Editing an antibody against the xylose operon regulatory protein

The starting design is an antibody Fv that sits across a short loop and the neighbouring helices of its target, the xylose operon regulatory protein of Grimontia marina.

Target: MGRLPFIRENFKKGIKVQQVVDSTGYSRTLIERRYKEAMGYSIHKALHDAKLEYAQKLLISTNLSVGEIAKLSGYSSEEYLYRIFRTEVNMTPIDYREKGV

Starting design: VH: QVQLVQSGGEVKKPGASVKVSCKASGYTFTNLDISWVRQAPGQGLEWMGWIVMQLDITNYEQKFQGRVTMTTDTSTGTAYMELRSLTSDDTAVYYCARRSLIKKKRNFAQVLDVWGQGTTVTVSS VL: DIQLTQSPDSLAVSLGERATINCKSSQSLFYKYEKKNMLAWYQQKPGQPPKLLIYWASTRYSGVPDRFSGSGSGTDFTLTISSLQAEDVAVYYCQQQLEYPKTFGGGTKVDIK

A model of the two together, with the target as the first chain:
Amino acid sequence: MGRLPFIRENFKKGIKVQQVVDSTGYSRTLIERRYKEAMGYSIHKALHDAKLEYAQKLLISTNLSVGEIAKLSGYSSEEYLYRIFRTEVNMTPIDYREKGV
Amino acid sequence: QVQLVQSGGEVKKPGASVKVSCKASGYTFTNLDISWVRQAPGQGLEWMGWIVMQLDITNYEQKFQGRVTMTTDTSTGTAYMELRSLTSDDTAVYYCARRSLIKKKRNFAQVLDVWGQGTTVTVSS
Amino acid sequence: DIQLTQSPDSLAVSLGERATINCKSSQSLFYKYEKKNMLAWYQQKPGQPPKLLIYWASTRYSGVPDRFSGSGSGTDFTLTISSLQAEDVAVYYCQQQLEYPKTFGGGTKVDIK
Repeated sequence: MGRLPFIRENFKKGIKVQQVVDSTGYSRTLIERRYKEAMGYSIHKALHDAKLEYAQKLLISTNLSVGEIAKLSGYSSEEYLYRIFRTEVNMTPIDYREKGV
Repeated sequence: QVQLVQSGGEVKKPGASVKVSCKASGYTFTNLDISWVRQAPGQGLEWMGWIVMQLDITNYEQKFQGRVTMTTDTSTGTAYMELRSLTSDDTAVYYCARRSLIKKKRNFAQVLDVWGQGTTVTVSS
Repeated sequence: DIQLTQSPDSLAVSLGERATINCKSSQSLFYKYEKKNMLAWYQQKPGQPPKLLIYWASTRYSGVPDRFSGSGSGTDFTLTISSLQAEDVAVYYCQQQLEYPKTFGGGTKVDIK
């Protein structure tokens, strides 16, 4: 109940919080509260972290381009992935790939 | 010294399928990225798609979507390309090629640096 | 889709002379995050698979002779063989690597005059 497998199964599709909520059959207010109480973080943070973690994994374990990784990880654009890396990782995706070697 | 060794040539009738294998040898790695490219007689190169061997992540050119399946067997280091519903237009040499990253300073080039010998597929009645 | 148009379709060049092959892209191949033009050149000799010559429009791949050089940016690119050798008889292809599908040019056949 508290893990919401819909997130793990669909984050690569670029789903939004509302789609996660809709999969539960509960109101947004109720499911967001229950999720945060059970997990210690929001549904939004769960989606955010799932996409970023997968992008990081692909950067170090594949020869895929940053643009390909953005698409596969559920980001709307390569530019957005660069922005997320600057904000959350404090380096570019290219720098992350180099360091992870 | 990665080498890509492909299966032998095949003759097929229209409507049949073909499955070409591409075995990587001399390798010591994970996540081998294999692209498939074909070349019809007397014509140029046509990119078909790629697969990341260990992750089964694929990308197919839209022209082949629905007719092509790319798979891997990580225990043998072999990639496969199956093309279904063959027509005479599918007569070609089919190549597998490794996509590699070349690091120069703070940049990464993506290149097809190692190619298999090619597999001739002839589709005739 | 990015289309690549090569010219000429074929050329014949005397041994030791310069061969010039052009590749024109339907849109810019400049990749802003690495500041590189995402264009590769391949050589395909008769009966053989393609062989990588140039990447990033102008960077020679390891082991490629100095007589091969690439130039250009944006939409217009050139492969030059400064002094044609007998072993350079082949078909040459450009390929864009900016976005899917990773299309190839139609090829340029180089022969000895």

All structures and outcomes here come from computation, and none has been measured. Antibody residues carry H: for the heavy chain or L: for the light chain, while target residues have no prefix. Numbering runs sequentially along each chain and follows no antibody scheme.

The heavy chain covers the target's stretch from Ser61 to Ser65, with H:Trp50 and H:Val52 against Leu64, and H:Arg99 forms a salt bridge with nearby Glu68. Further along CDR-H3, H:Lys103, H:Arg106 and H:Phe108 meet the helix bearing Ile94, Asp95, Arg97 and Glu98. Light-chain tyrosines reach Glu68, Glu78 and Tyr82. Each mutant is compared with the parent sequence, meaning the best design so far.

Q: H:Lys103, in CDR-H3, lies against Glu98 and forms a salt bridge with it. Is the H:Lys103→Arg mutant a stronger binder?

A: No, it is predicted to be weaker. The salt bridge disappears, the arginine settles near the target's Arg97, and H:Arg99 loses contact with Leu64. The charge is conserved, but it probably now sits where it meets repulsion.

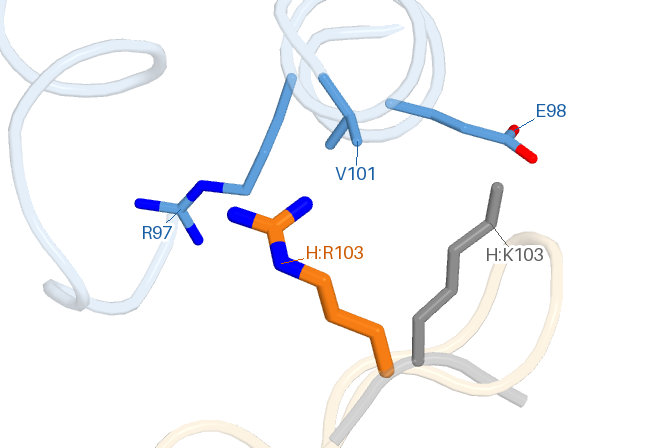
H:Lys103→Arg near Arg97 and Glu98, with the old side chain gray, the new one orange and target residues blue. Throughout, dashed lines are the polar contacts of just the one model drawn; a bond that most other predictions lack is treated as absent in the text.

Q: L:Lys102, in CDR-L3, only grazes Glu68. Would ordering L:Lys102→Tyr give me a better binder than I have now?

A: Yes, a better binder is predicted, and this mutant becomes the parent sequence. The tyrosine rests against Glu68 and hydrogen-bonds to it and to Ser65. A rigid ring presenting a hydroxyl seems to suit this spot better than a flexible lysine, even though L:Tyr100 lets go of Glu68 and H:Arg99 of Leu64.

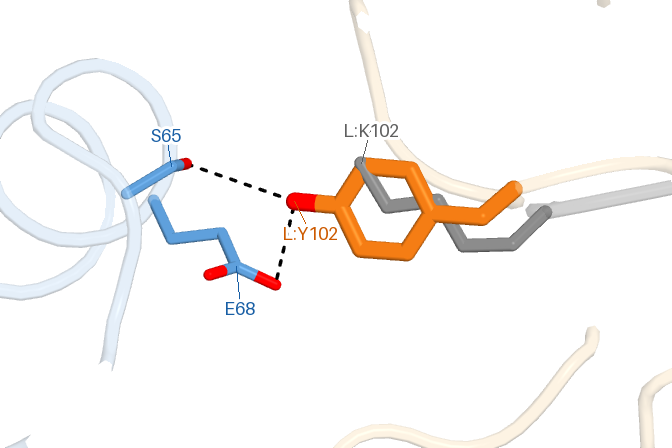
L:Lys102→Tyr beside the target's Ser65 and Glu68.

Q: H:Arg106, in CDR-H3, forms a salt bridge with Asp95, and L:Tyr102 bonds to Ser65 and Glu68. Should I expect H:Arg106→Asn with L:Tyr102→Lys to boost binding?

A: No, expect a steep decline. The short, neutral asparagine merely brushes Ile94, Asp95 and Glu98, and the restored lysine hardly reaches Glu68. Undoing the tyrosine probably explains part of the drop, so the cost of the lost salt bridge is uncertain.

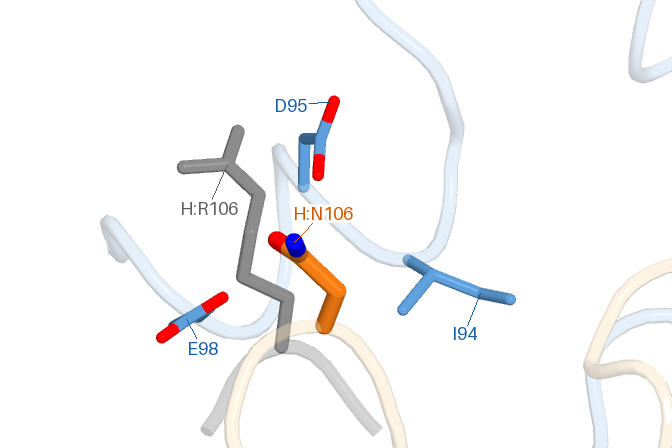
H:Arg106→Asn with the target's Ile94, Asp95 and Glu98.

Q: H:Asp33, in CDR-H1, touches Asn63 and hydrogen-bonds to its backbone, while H:Leu101, in CDR-H3, lies against Asn63 and Arg97. How does H:Asp33→Glu with H:Leu101→Trp rate: helps, hurts, or neutral?

A: It hurts predicted binding. The glutamate contacts Asn63 and Leu64 and bonds to their backbones, and the tryptophan bonds to Asn63 but leaves Arg97. The added bonds do not explain a decline, though the larger side chains may fit the loop less comfortably.

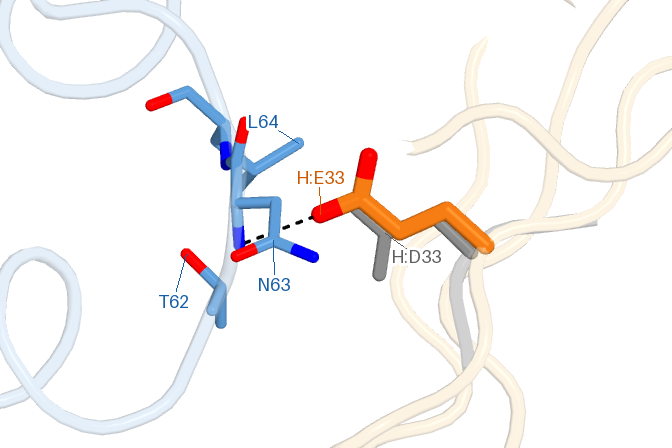
H:Asp33→Glu next to the target's Thr62, Asn63 and Leu64.

Q: H:Ser100, in CDR-H3, skims Asn63, and L:Tyr102 holds Ser65 and Glu68. Is the mutant with H:Ser100→Ala and L:Tyr102→Trp a stronger binder?

A: No, it is modelled as weaker. Alanine skims Asn63 much as serine does, but tryptophan finds no lasting contact, and the parent's hydrogen bond from H:Trp50 to Glu68 goes too. The bulkier ring, lacking a hydroxyl, is the likelier cause, although the edits are not separated.

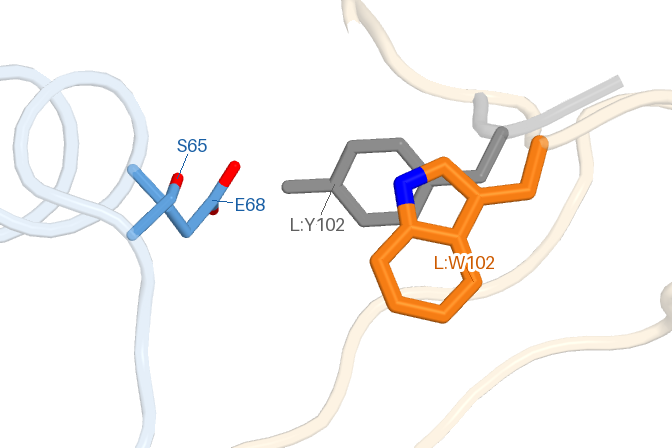
L:Tyr102→Trp with the target's Ser65 and Glu68.

Q: H:Trp50, in CDR-H2, covers Leu64 and Glu68 and hydrogen-bonds to the latter. Would ordering H:Trp50→His get me a better binder?

A: No, the prediction is an equivalent binder, so the parent sequence stays. The smaller ring scarcely reaches either residue, H:Asp33 releases Asn63, and L:Tyr102 loses its bond to Ser65. The contacts do not explain why these losses cost so little.

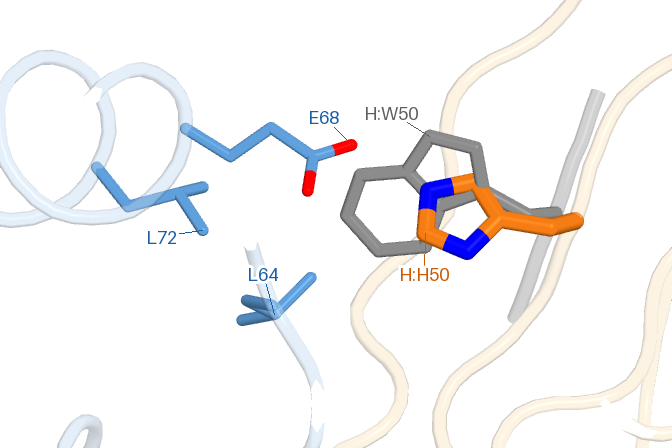
H:Trp50→His facing the target's Leu64, Glu68 and Leu72.

Q: H:Asp33 bonds to the Asn63 backbone, and L:Tyr33, in CDR-L1, leans on Glu78 and Tyr82. Should I expect a boost from H:Asp33→Asn with L:Tyr33→Phe?

A: No, expect a decline. Phenylalanine keeps the ring's contacts and, along with L:Lys32, picks up Glu79. However, the asparagine loses Asn63 and only brushes Leu64, while the bonds from H:Trp50 to Glu68 and L:Tyr102 to Ser65 vanish. Loosening around the loop may contribute, but similar losses are tolerated with H:Trp50→His, so the cause is unclear.

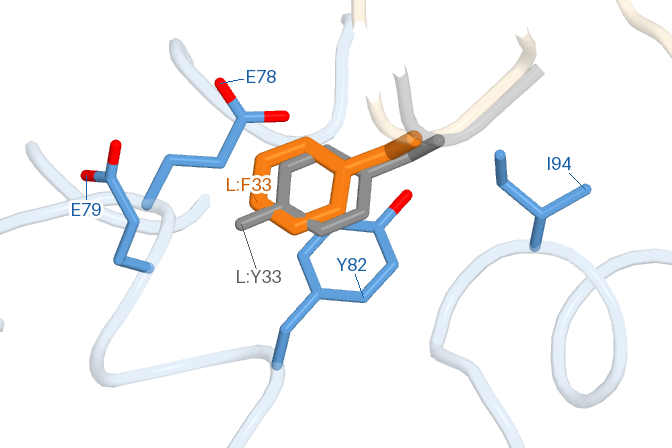
L:Tyr33→Phe among the target's Glu78, Glu79 and Tyr82.

Q: H:Arg99, in CDR-H3, pairs with Glu68 and bonds to Asn63 through its own backbone, while L:Tyr102 engages Ser65 and Glu68. Does H:Arg99→Ser with L:Tyr102→Trp help, hurt, or do neither?

A: It hurts badly in the prediction. The antibody can no longer be placed reliably, so new contacts cannot be read. Both edits remove a partner of Glu68, which may leave that acid poorly satisfied.

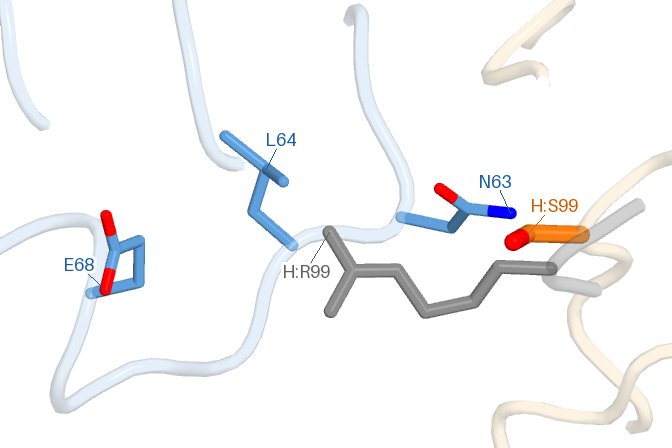
H:Arg99→Ser with the target's Asn63, Leu64 and Glu68.

Q: H:Arg99→Asn alone replaces the residue linking Asn63 and Glu68. Is this mutant a stronger binder?

A: No, it is predicted to be far weaker, and no trustworthy arrangement of the complex emerges. Asparagine can hydrogen-bond, but it presumably lacks the length and charge needed to hold Glu68.

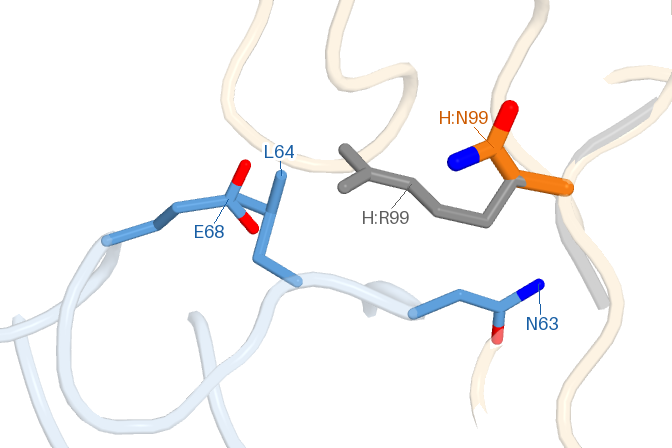
H:Arg99→Asn laid onto the parent's pose, near the target's Asn63, Leu64 and Glu68.

Q: H:Leu101 rests on Asn63 and Arg97, and L:Tyr33 on Glu78 and Tyr82. Would ordering H:Leu101→Tyr with L:Tyr33→Asp give me a better binder?

A: No, a much worse one is predicted, with its position on the target uncertain. Aspartate would put a negative charge beside Glu78, and tyrosine may crowd the leucine's space. Either could be responsible.

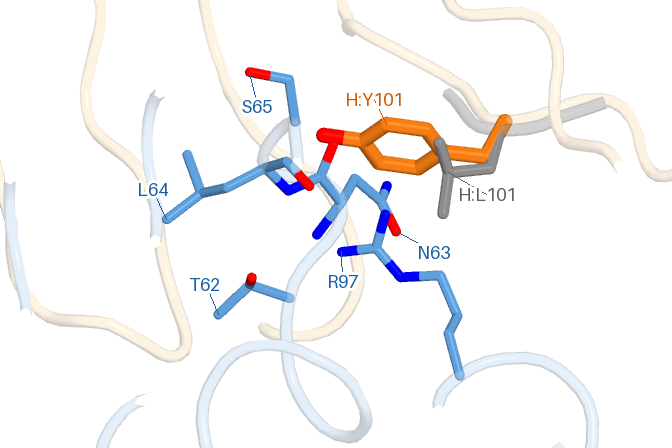
H:Leu101→Tyr laid onto the parent's pose, near the target's Asn63 and Arg97.

Q: H:Arg99→His puts a ring in place of the side chain that pairs with Glu68. Should I expect it to boost binding?

A: No, expect a large decline, again without a dependable model of the complex. Histidine is short and mostly uncharged at neutral pH. Like serine and asparagine, it probably cannot replace the salt bridge.

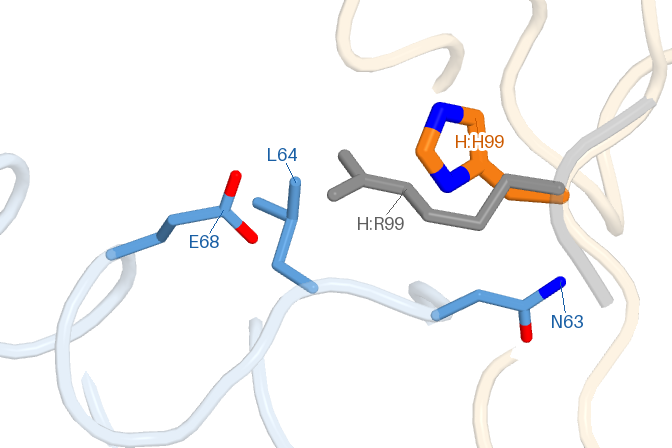
H:Arg99→His laid onto the parent's pose, beside the target's Asn63, Leu64 and Glu68.

Q: H:Leu101 spans Asn63 and Arg97, and L:Tyr102 hydrogen-bonds to Ser65 and Glu68. How does H:Leu101→Thr with L:Tyr102→Phe rate: helps, hurts, or neutral?

A: It hurts computed binding severely and leaves the binding geometry unresolved. Phenylalanine lacks the bonding hydroxyl, and threonine is shorter and more polar than leucine. Both are plausible costs, and their shares are unknown.

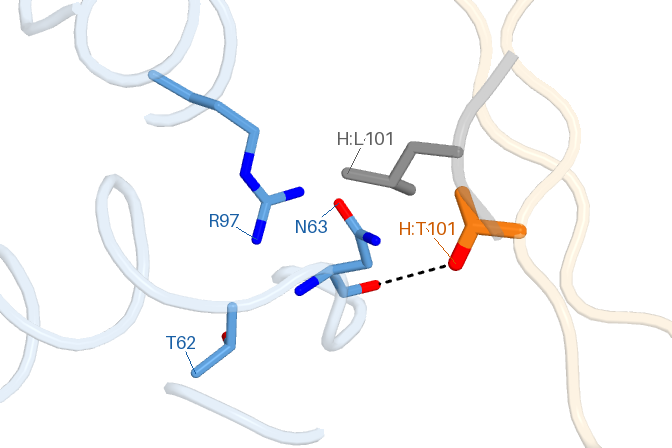
H:Leu101→Thr with the target's Thr62, Asn63 and Arg97.

Q: H:Ser100 has only a glancing contact with Asn63, while H:Leu101 meets Asn63 and Arg97. Is the mutant with H:Ser100→Thr and H:Leu101→Met a stronger binder?

A: No, it is predicted to bind about as well, and it is not carried forward. Threonine stays at the margin and methionine keeps the leucine's contacts, although H:Asp33 loses Asn63. A flexible, nonpolar side chain of similar size appears acceptable at H:101.

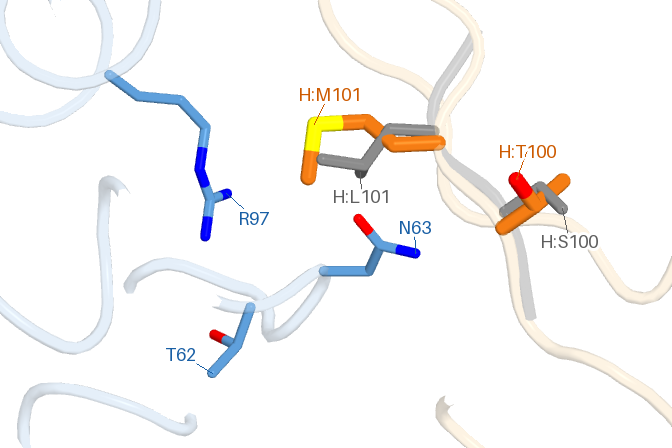
H:Ser100→Thr and H:Leu101→Met by the target's Thr62, Asn63 and Arg97.

Q: In the parent sequence, H:Asp33 bonds to the Asn63 backbone and H:Lys103 lies against Glu98. Would ordering H:Asp33→Val with H:Lys103→Arg improve on what I have?

A: No, an equivalent binder is expected, and the parent sequence stands. Valine lightly touches Asn63 and Leu64, and arginine hardly meets Glu98. Since the arginine edit alone is unfavourable in the starting design, valine may be offsetting it, though these faint contacts do not show how.

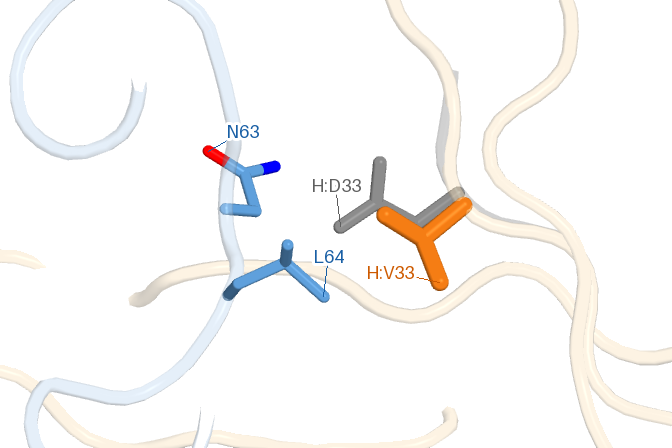
H:Asp33→Val beside the target's Asn63 and Leu64.

Q: H:Asn31, in CDR-H1, touches Ser61, and L:Tyr33 lies on Glu78 and Tyr82. Should I expect H:Asn31→Ser with L:Tyr33→Lys to boost binding?

A: No, expect a sharp fall. Serine gains a bond to the Ser61 backbone, but lysine keeps only Tyr82 and forms no salt bridge with Glu78. L:Tyr102 also loses its bond to Ser65. The surface facing L:33 may need a broad ring more than an opposite charge, though neither edit is tested alone.

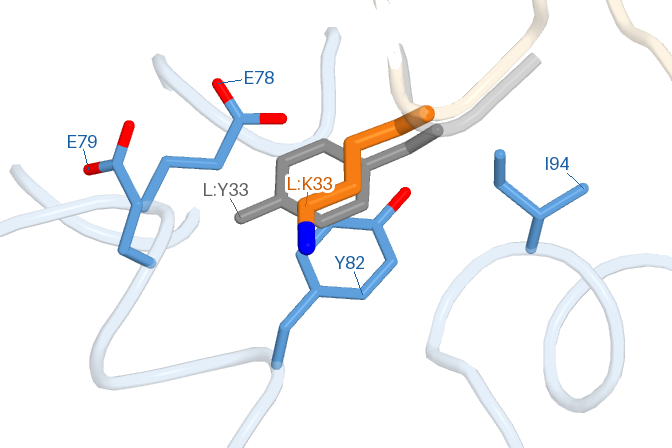
L:Tyr33→Lys among the target's Glu78, Glu79 and Tyr82.

Q: H:Asp33 and the CDR-H3 residue H:Gln110 both bond to the Asn63 backbone, and the glutamine also touches Ser65. Does H:Asp33→Val with H:Gln110→Tyr help, hurt, or do neither?

A: It helps predicted binding, and both edits enter the parent sequence. Valine nestles against Asn63 and Leu64, while tyrosine covers Asn63 and Ser65 and hydrogen-bonds to Arg97. H:Arg99 now lies against Asn63 and bonds to its backbone. The pair probably encloses the loop more snugly while the arginine keeps that backbone satisfied.

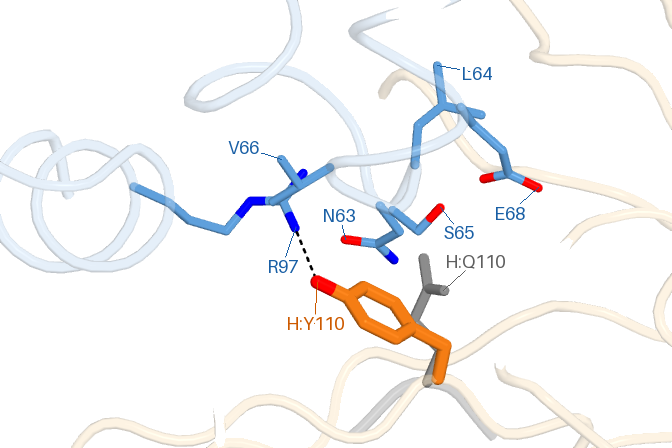
H:Gln110→Tyr with the target's Asn63, Ser65 and Arg97.

Q: Neither H:Leu32 in CDR-H1 nor H:Met53 in CDR-H2 makes a consistent contact with the target. Is the mutant with H:Leu32→Lys and H:Met53→Gly a stronger binder?

A: Yes, it is predicted to be stronger, and both edits are kept. Lysine meets Asn63, glycine stays clear of the target, and the H:Val33 backbone gains a bond to Asn63. Meanwhile H:Asn31 loses a bond to Ser61, H:Tyr110 its contact with Asn63, and L:Tyr102 its bond to Ser65. The heavy-chain loops may settle more favourably, but this mixed exchange does not clearly explain the gain.

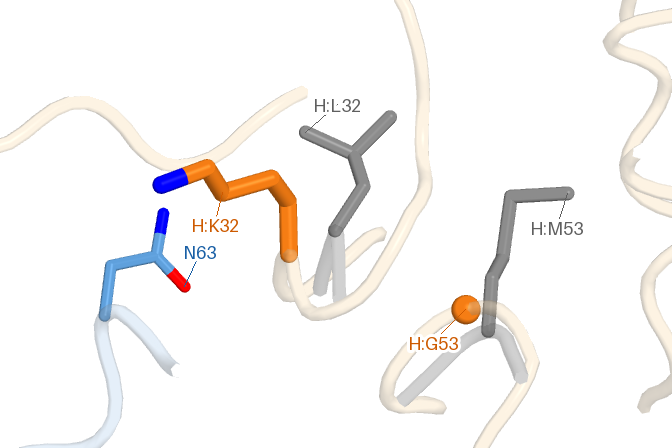
H:Leu32→Lys and H:Met53→Gly with the target's Asn63.

This last mutant is the best design overall and is predicted to bind far better than the start. It carries H:Leu32→Lys, H:Asp33→Val, H:Met53→Gly, H:Gln110→Tyr and L:Lys102→Tyr, and its interface is modelled with confidence.

Final design: VH: QVQLVQSGGEVKKPGASVKVSCKASGYTFTNKVISWVRQAPGQGLEWMGWIVGQLDITNYEQKFQGRVTMTTDTSTGTAYMELRSLTSDDTAVYYCARRSLIKKKRNFAYVLDVWGQGTTVTVSS VL: DIQLTQSPDSLAVSLGERATINCKSSQSLFYKYEKKNMLAWYQQKPGQPPKLLIYWASTRYSGVPDRFSGSGSGTDFTLTISSLQAEDVAVYYCQQQLEYPYTFGGGTKVDIK

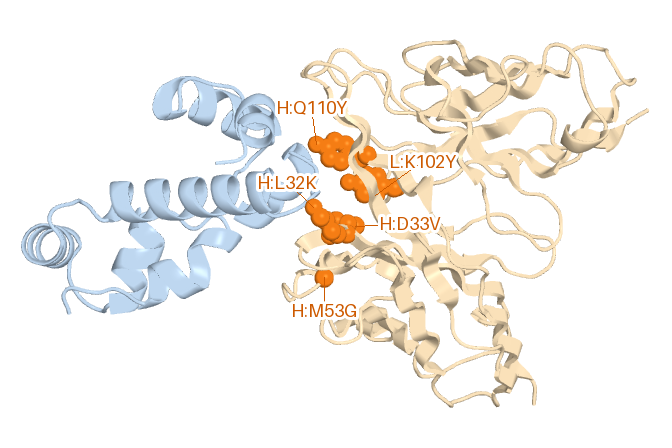
The whole final complex, with the target pale blue, the binder pale orange and side chains that differ from the start as orange spheres.

The predictions favour a binder that encloses the target's Asn63 and Leu64 and supplies partners for Glu68. The clearest preferences are a long, positive arginine at H:99 and a hydrogen-bonding tyrosine at L:102. Around the loop, they favour compact, nonpolar H:Val33 together with aromatic H:Tyr110, and H:Lys32 together with H:Gly53, each supported as a pair. H:101 appears to want a medium-sized nonpolar side chain and L:33 an aromatic ring, while H:50 accepts histidine as well as tryptophan. H:Lys103 and H:Arg106 pair with Glu98 and Asp95, beside the untested contacts of H:Phe108.

The predictions argue against short or neutral replacements at H:99 and against arginine as a lone edit at H:103. Less directly, because the evidence comes from paired edits, they disfavour large rings or threonine at H:101, a charge at L:33, and tryptophan or phenylalanine at L:102.